An exposed strand, nonpolar side chains and scattered carboxylates share one patch of a VWFA domain-containing protein from Endozoicomonas. A binder covering this patch has to fit its shape while compensating for the water it strips from polar groups. Here the binder is a 125-residue nanobody, and numbering runs sequentially along each chain rather than by an antibody scheme. All structures and binding outcomes below are predicted, not measured.

Target: MAFKTPSSGKEADLGVAEILSALDSHDSTPMASGLWHTVHQICQSNAERRLILMITDGAPDIDHHDAVVDLVKRCGCSGIDVVGLGINIQLPEELFPTSLMIEQLYQLKSSLFALTRDWLIQ

Starting binder: EVQLLESGGGLVQPGGSLRLSCAASGRTSSILAMGWFRQAPGKGREFVATIRLNSGRTYYGDSVKGRFTISRDNSKNTAYLQMNSLRAEDTAVYYCAATNFVTPYTEREYLMAYWGQGTQVTVSS

Predicted starting complex, target first:
Amino acid sequence: MAFKTPSSGKEADLGVAEILSALDSHDSTPMASGLWHTVHQICQSNAERRLILMITDGAPDIDHHDAVVDLVKRCGCSGIDVVGLGINIQLPEELFPTSLMIEQLYQLKSSLFALTRDWLIQ
Amino acid sequence: EVQLLESGGGLVQPGGSLRLSCAASGRTSSILAMGWFRQAPGKGREFVATIRLNSGRTYYGDSVKGRFTISRDNSKNTAYLQMNSLRAEDTAVYYCAATNFVTPYTEREYLMAYWGQGTQVTVSS
């Protein structure tokens, strides 16, 4: 999804924001693989600001936890923001320092609005 | 739906102490953090303190750091603000707030999803 930002006058060069989502619906499936594929995709974008929304109903198992932490940290260092959205689960702060929790999917629209507003202000 | 109920406000002399409580009820399972903001007469709303309910990690506004302590009791879905060494400039309506959205560094007013009705704290001789 490409997304134009209403930025300050110093960004009047029509910078483009890109938001991609990754879905993880497995208790034991490696989240790191799904995130890695999404990172690969967003790295081909020329957008000035890039965000990955990781939507999941489960945290990675202990064997893959550090891989996800490292990948999220590396994304941040490369100018790619990663946000976790837990469905009925609180994502560990170590895993997703910026995160949301919702109880039902109908809350997704309002949660995405809040996220987009916060992200644009940064 | 989440409801926040503040209590513990009142009149106190400079140097005194008060303890605010904020009890959350309703659909509280998505609340990730709770805290307080305050609004003095003629001023905008100011961040006071927040606490992450899972980790217990706390954040404080510069004007209250060292004097105020935020804590929580997850079994009661309640956050507490212990206010010590109160000053006249602490006079304000204190609002409890809660959010399902957290970031690594700051808790901002616009991130709060739920608000209490406020409790008056007055520090005066």

Each variant is built on and compared with the baseline, the best design so far, which at first is the starting binder.

The first variant is R27K+Y110I. Binder R27, in CDR1, forms a salt bridge with target E103, while Y110, in CDR3, hydrogen-bonds to target D118 and rests against it and I121. After these substitutions, the binder is predicted to hold the target more loosely than the baseline does. K27 only grazes target E103, I110 lies against target R117, and binder F101 loses target A114. The lost salt bridge or the lost ring could be responsible, and neither substitution is kept.

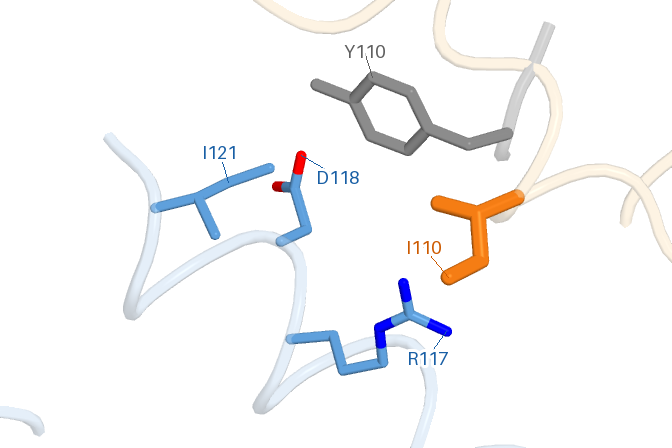
Y110I beside target R117, D118 and I121, with the old side chain gray, the new one orange and target residues blue. Each close-up shows one of several predicted models, with close polar atoms joined by dashes; only those that persist from model to model count as bonds in the text.

Y59D changes a CDR2 residue that has no lasting contact with the target. Its modelled influence on binding is neutral, and the baseline stands. D59 makes no lasting contact either. Elsewhere, binder V102 gains target E93, while binder N54, R57 and F101 lose target Q90, E93 and T98, respectively, at no apparent net cost.

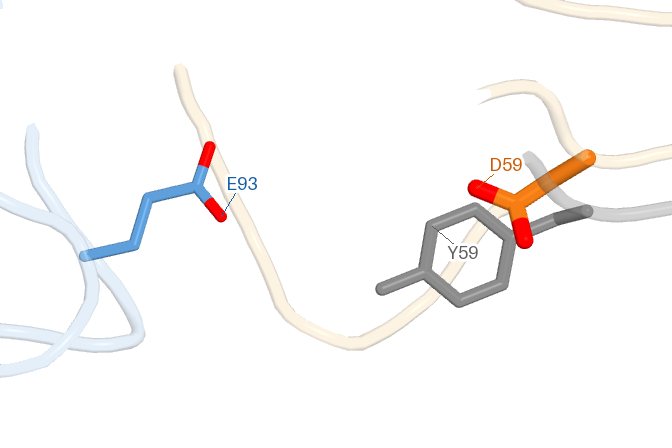
Y59D, shown with target E93.

R27S+R52T+N54D replaces the arginines that pair with target E103 and E93, along with the CDR2 asparagine lying against target Q90. This variant shows much poorer predicted binding and cannot be placed reliably on the target. Removing positive charges and adding a carboxylate probably suits this acidic surface badly, though the individual effects cannot be separated.

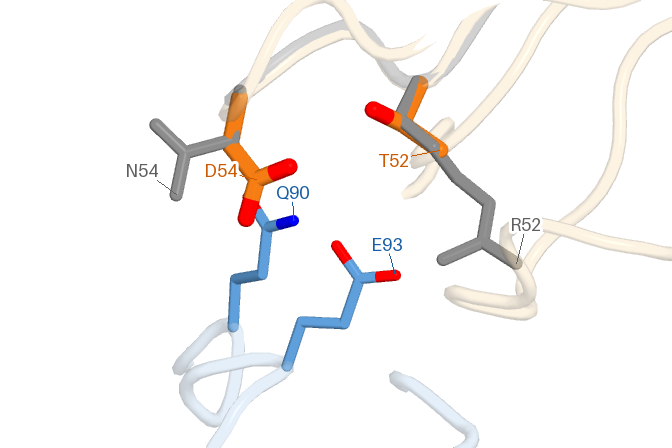
N54D and R52T near target Q90 and E93, with the variant laid onto the earlier design's pose.

N100L+V102N alters the stretch of CDR3 that pairs with the target strand. Binder N100 and V102 make backbone hydrogen bonds with target M101 and S99, and the N100 side chain also bonds to the M101 backbone. Computed affinity declines steeply from the baseline, and no dependable complex emerges. Swapping polar and nonpolar character at these positions may disrupt the pairing.

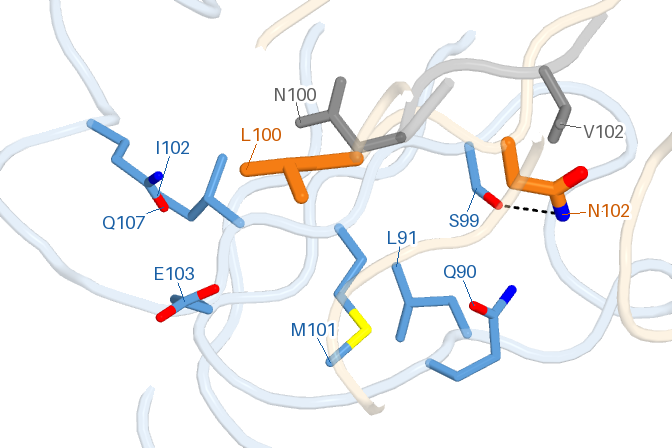
N100L and V102N with target residues including Q90, S99, M101 and Q107.

In L32W+Y110K, the original CDR1 leucine touches target Q90 and M101, and the tyrosine touches target D118 and I121. The pair is expected to lower affinity sharply, leaving the bound arrangement uncertain. Tryptophan may be too bulky, or lysine may be a poor replacement for a flat ring despite the nearby carboxylate.

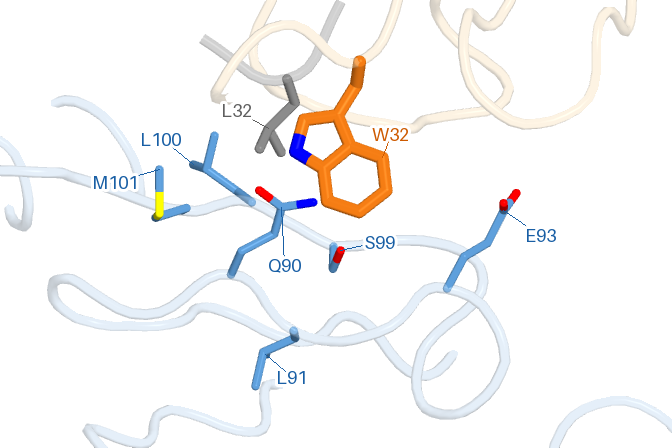
L32W among target residues including Q90, E93 and M101.

S29V+F101T+P104L spans two loops. Binder S29 hydrogen-bonds to target E103, F101 nestles among target T98, L100, A114, L115 and D118, and binder P104 meets target P97. Predicted association is strongly disfavored relative to the baseline. There is no trustworthy structure to inspect, but threonine would plausibly underfill the hollow between strand and helix, and the other substitutions may add to the loss.

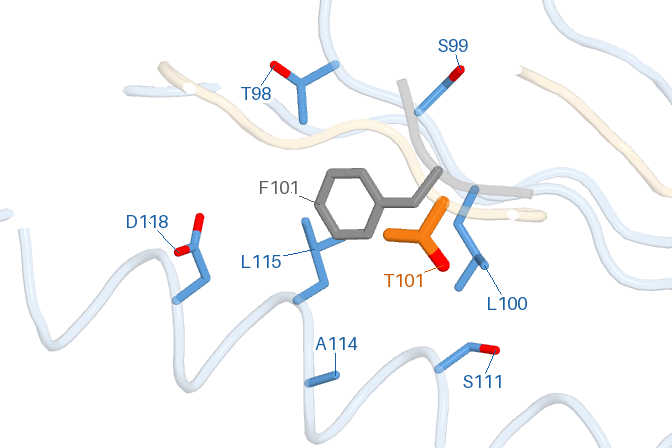
F101T facing target residues including L100, A114 and L115.

R27W+T103D+P104T changes the arginine paired with target E103, a threonine that skims target P97, T98 and D118, and the proline against target P97. The binder is predicted to hold on far more loosely than the baseline does, with no settled position. A lost salt bridge, a new carboxylate near target D118 and a more flexible CDR3 are all possible causes.

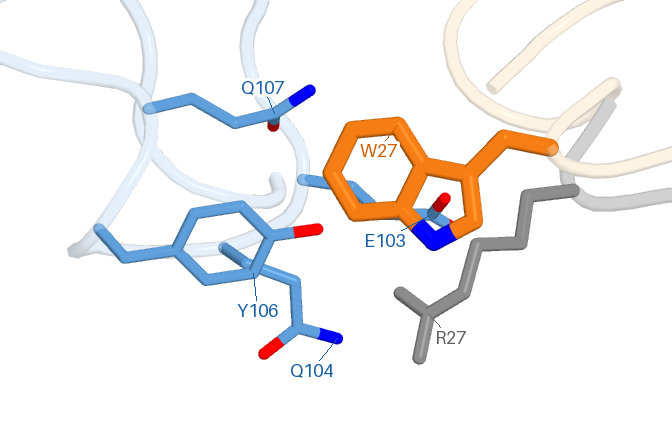
R27W near target E103, Q104, Y106 and Q107.

N100M alone replaces the asparagine whose backbone and side chain both bond to target M101. In the model, it heavily disfavors binding and yields no credible placement. Methionine, like the leucine tried earlier, lacks the side-chain amide, which suggests that this position needs a compact polar group to satisfy the target's backbone.

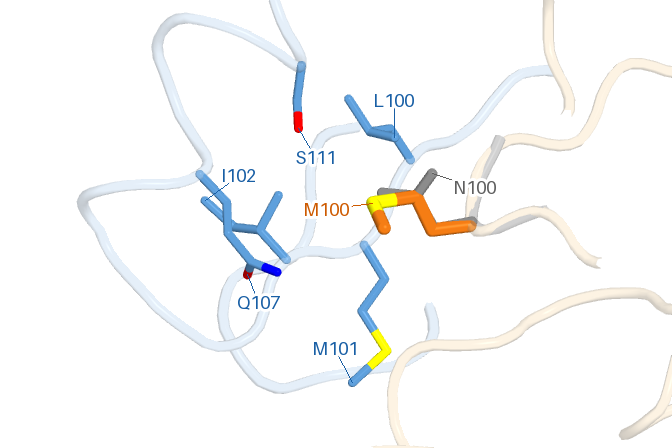
N100M beside target L100, M101, I102, Q107 and S111.

R27N+L32D changes the CDR1 arginine that pairs with target E103 and the leucine covering target Q90 and M101. The variant shows far poorer computed binding, and its contacts cannot be assigned. Burying a charge against methionine is probably costly, although the missing arginine may matter too.

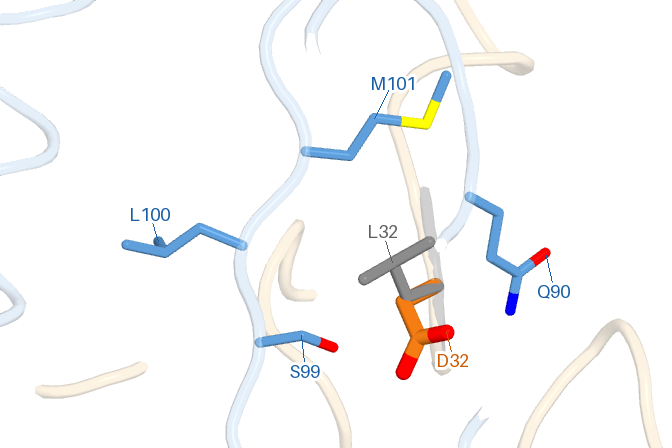
L32D near target Q90, S99, L100 and M101, with the variant laid onto the earlier design's pose.

V102F replaces the valine whose backbone pairs with target S99. Predicted affinity falls far below the baseline, with no well-defined complex. Phenylalanine offers the same backbone groups, so its ring is the likely problem, perhaps crowding the space beside the strand.

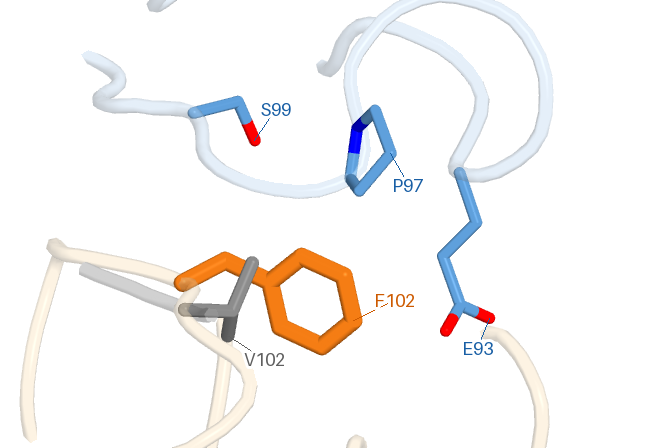
V102F beside target E93, P97 and S99.

F101N changes only the residue seated among target T98, L100, A114, L115 and D118. It is expected to lower affinity greatly, and the binder finds no reliable orientation. A small polar amide seems ill suited to this largely nonpolar hollow, consistent with the earlier variant containing threonine. The starting binder is still the baseline.

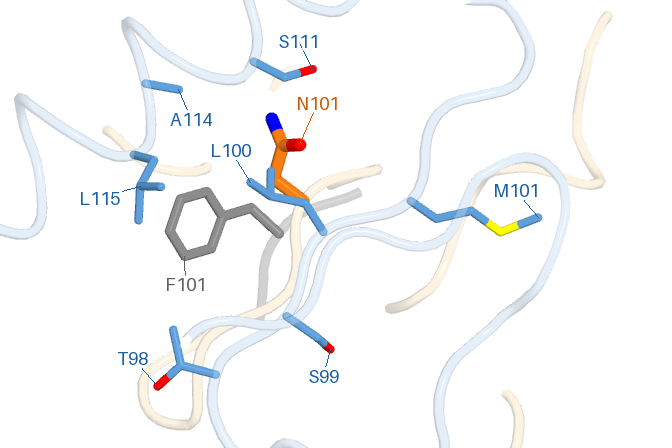
F101N near target T98, L100, A114 and L115, with the variant laid onto the earlier design's pose.

S29K+N54T+Y110F involves every CDR. The serine hydrogen-bonds to target E103, the asparagine touches target Q90, and the tyrosine lies over target D118 and I121, bonding to the former. Predicted association is favored over the baseline, and all three substitutions are carried forward. K29 lies along target M101 and E103, T54 hydrogen-bonds to target Q90, and F110 covers target R117, D118 and I121, although binder F101 loses target A114. No single substitution can take the credit, but the tyrosine hydroxyl appears dispensable in this combination.

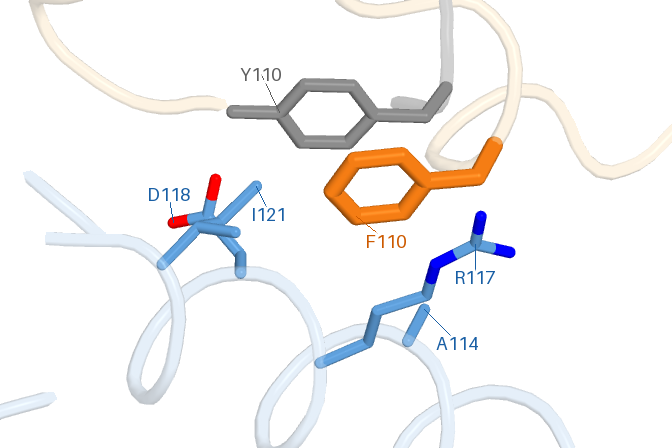
Y110F beside target A114, R117, D118 and I121.

Next comes T103S+Y105N. In the new baseline, binder T103 touches and hydrogen-bonds to target T98, while Y105 just brushes target Q122. After these substitutions, the binder is predicted to hold the target more tightly, and it becomes the baseline. S103 stays against target T98 without the hydrogen bond, N105 lightly meets target D118, and binder R108 gains a bond to the D118 backbone. The smaller side chains may let CDR3 settle against the helix, since their own contacts hardly explain the gain.

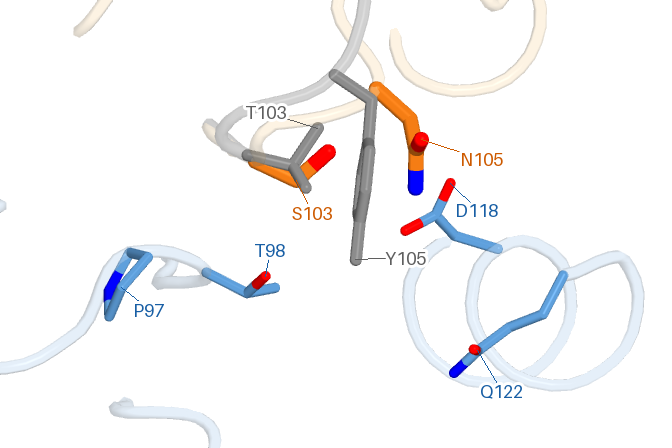
T103S and Y105N with target P97, T98, D118 and Q122.

V102L lengthens the residue whose backbone pairs with target S99. In the model, it favors binding and joins the baseline. L102 keeps that pairing and reaches target E93. Binder S30 and N105 gain hydrogen bonds to target E103 and D118, respectively, and binder F101 trades target D118 for A114. Binder R57 loses its salt bridge to target E93, and S103 leaves target T98. Leucine probably adds useful contact while bending into a space that a rigid phenyl ring cannot fit.

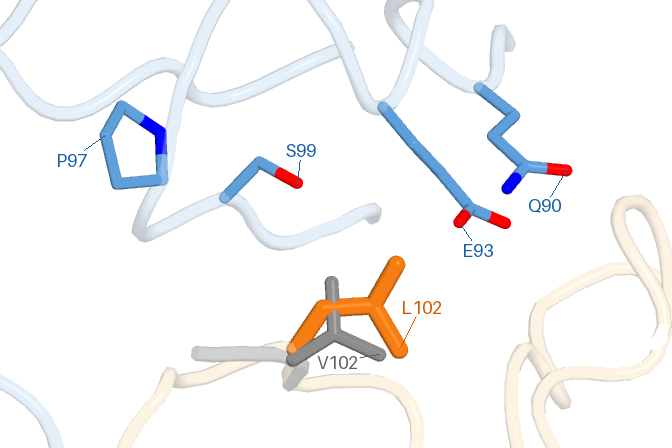
V102L beside target Q90, E93, P97 and S99.

F101I replaces the ring now touching target T98, L100, A114 and L115. It is expected to leave affinity about intact and is not adopted. Of those contacts, I101 retains only target L100. Binder N105 comes to rest against target D118, while S30 loses its hydrogen bond to target E103. Set beside asparagine, this suggests that nonpolar bulk matters more here than aromaticity.

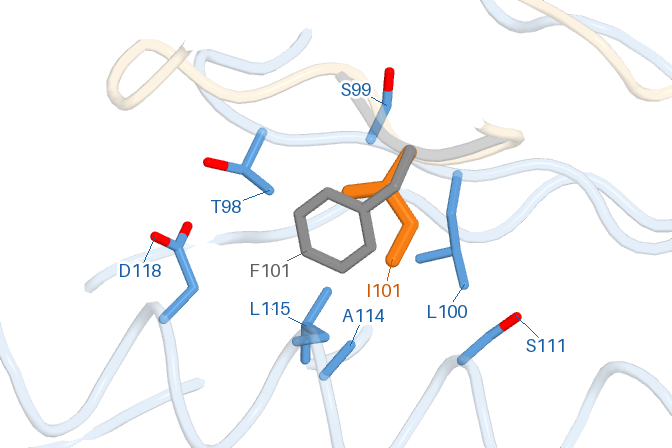
F101I facing target residues including T98, L100, A114 and L115.

The best design overall carries S29K+N54T+V102L+T103S+Y105N+Y110F. It is predicted to bind far better than the starting binder, and its interface is modelled with confidence.

Final binder: EVQLLESGGGLVQPGGSLRLSCAASGRTKSILAMGWFRQAPGKGREFVATIRLTSGRTYYGDSVKGRFTISRDNSKNTAYLQMNSLRAEDTAVYYCAATNFLSPNTEREFLMAYWGQGTQVTVSS

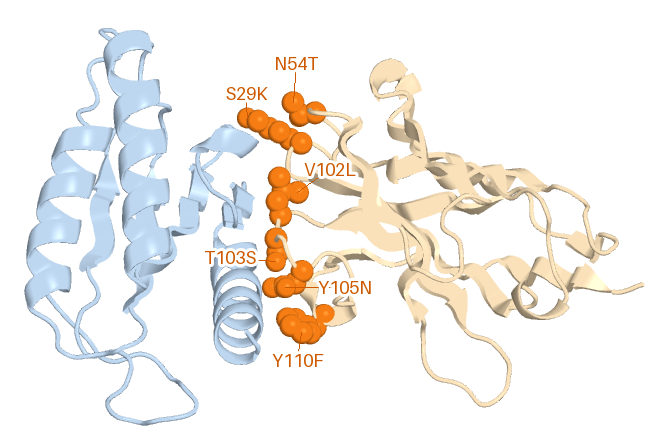
The final complex, with the target pale blue, the binder pale orange and side chains that differ from the start as orange spheres.

The predictions favor a binder whose CDR3 pairs with the target backbone at S99 and M101. Along that stretch, they prefer asparagine at binder position 100, a substantial hydrophobe such as phenylalanine or isoleucine at 101, and leucine over valine at 102. Against the target helix, the best design places phenylalanine at 110 and leucine at 111, with binder S103, N105 and R108 supplying polar partners for target D118. On the other side, binder K29, S30 and L32 cover target M101 and its neighbors, T54 bonds to target Q90, and R52 pairs with target E93.

The clearest things to avoid are methionine in place of the amide at binder position 100, a small polar residue at 101 and a phenyl ring at 102. The predictions also disfavor variants that remove binder R27 or R52, put charge or great bulk at 32, replace P104 or abandon the ring at 110, though those warnings rest only on combined substitutions.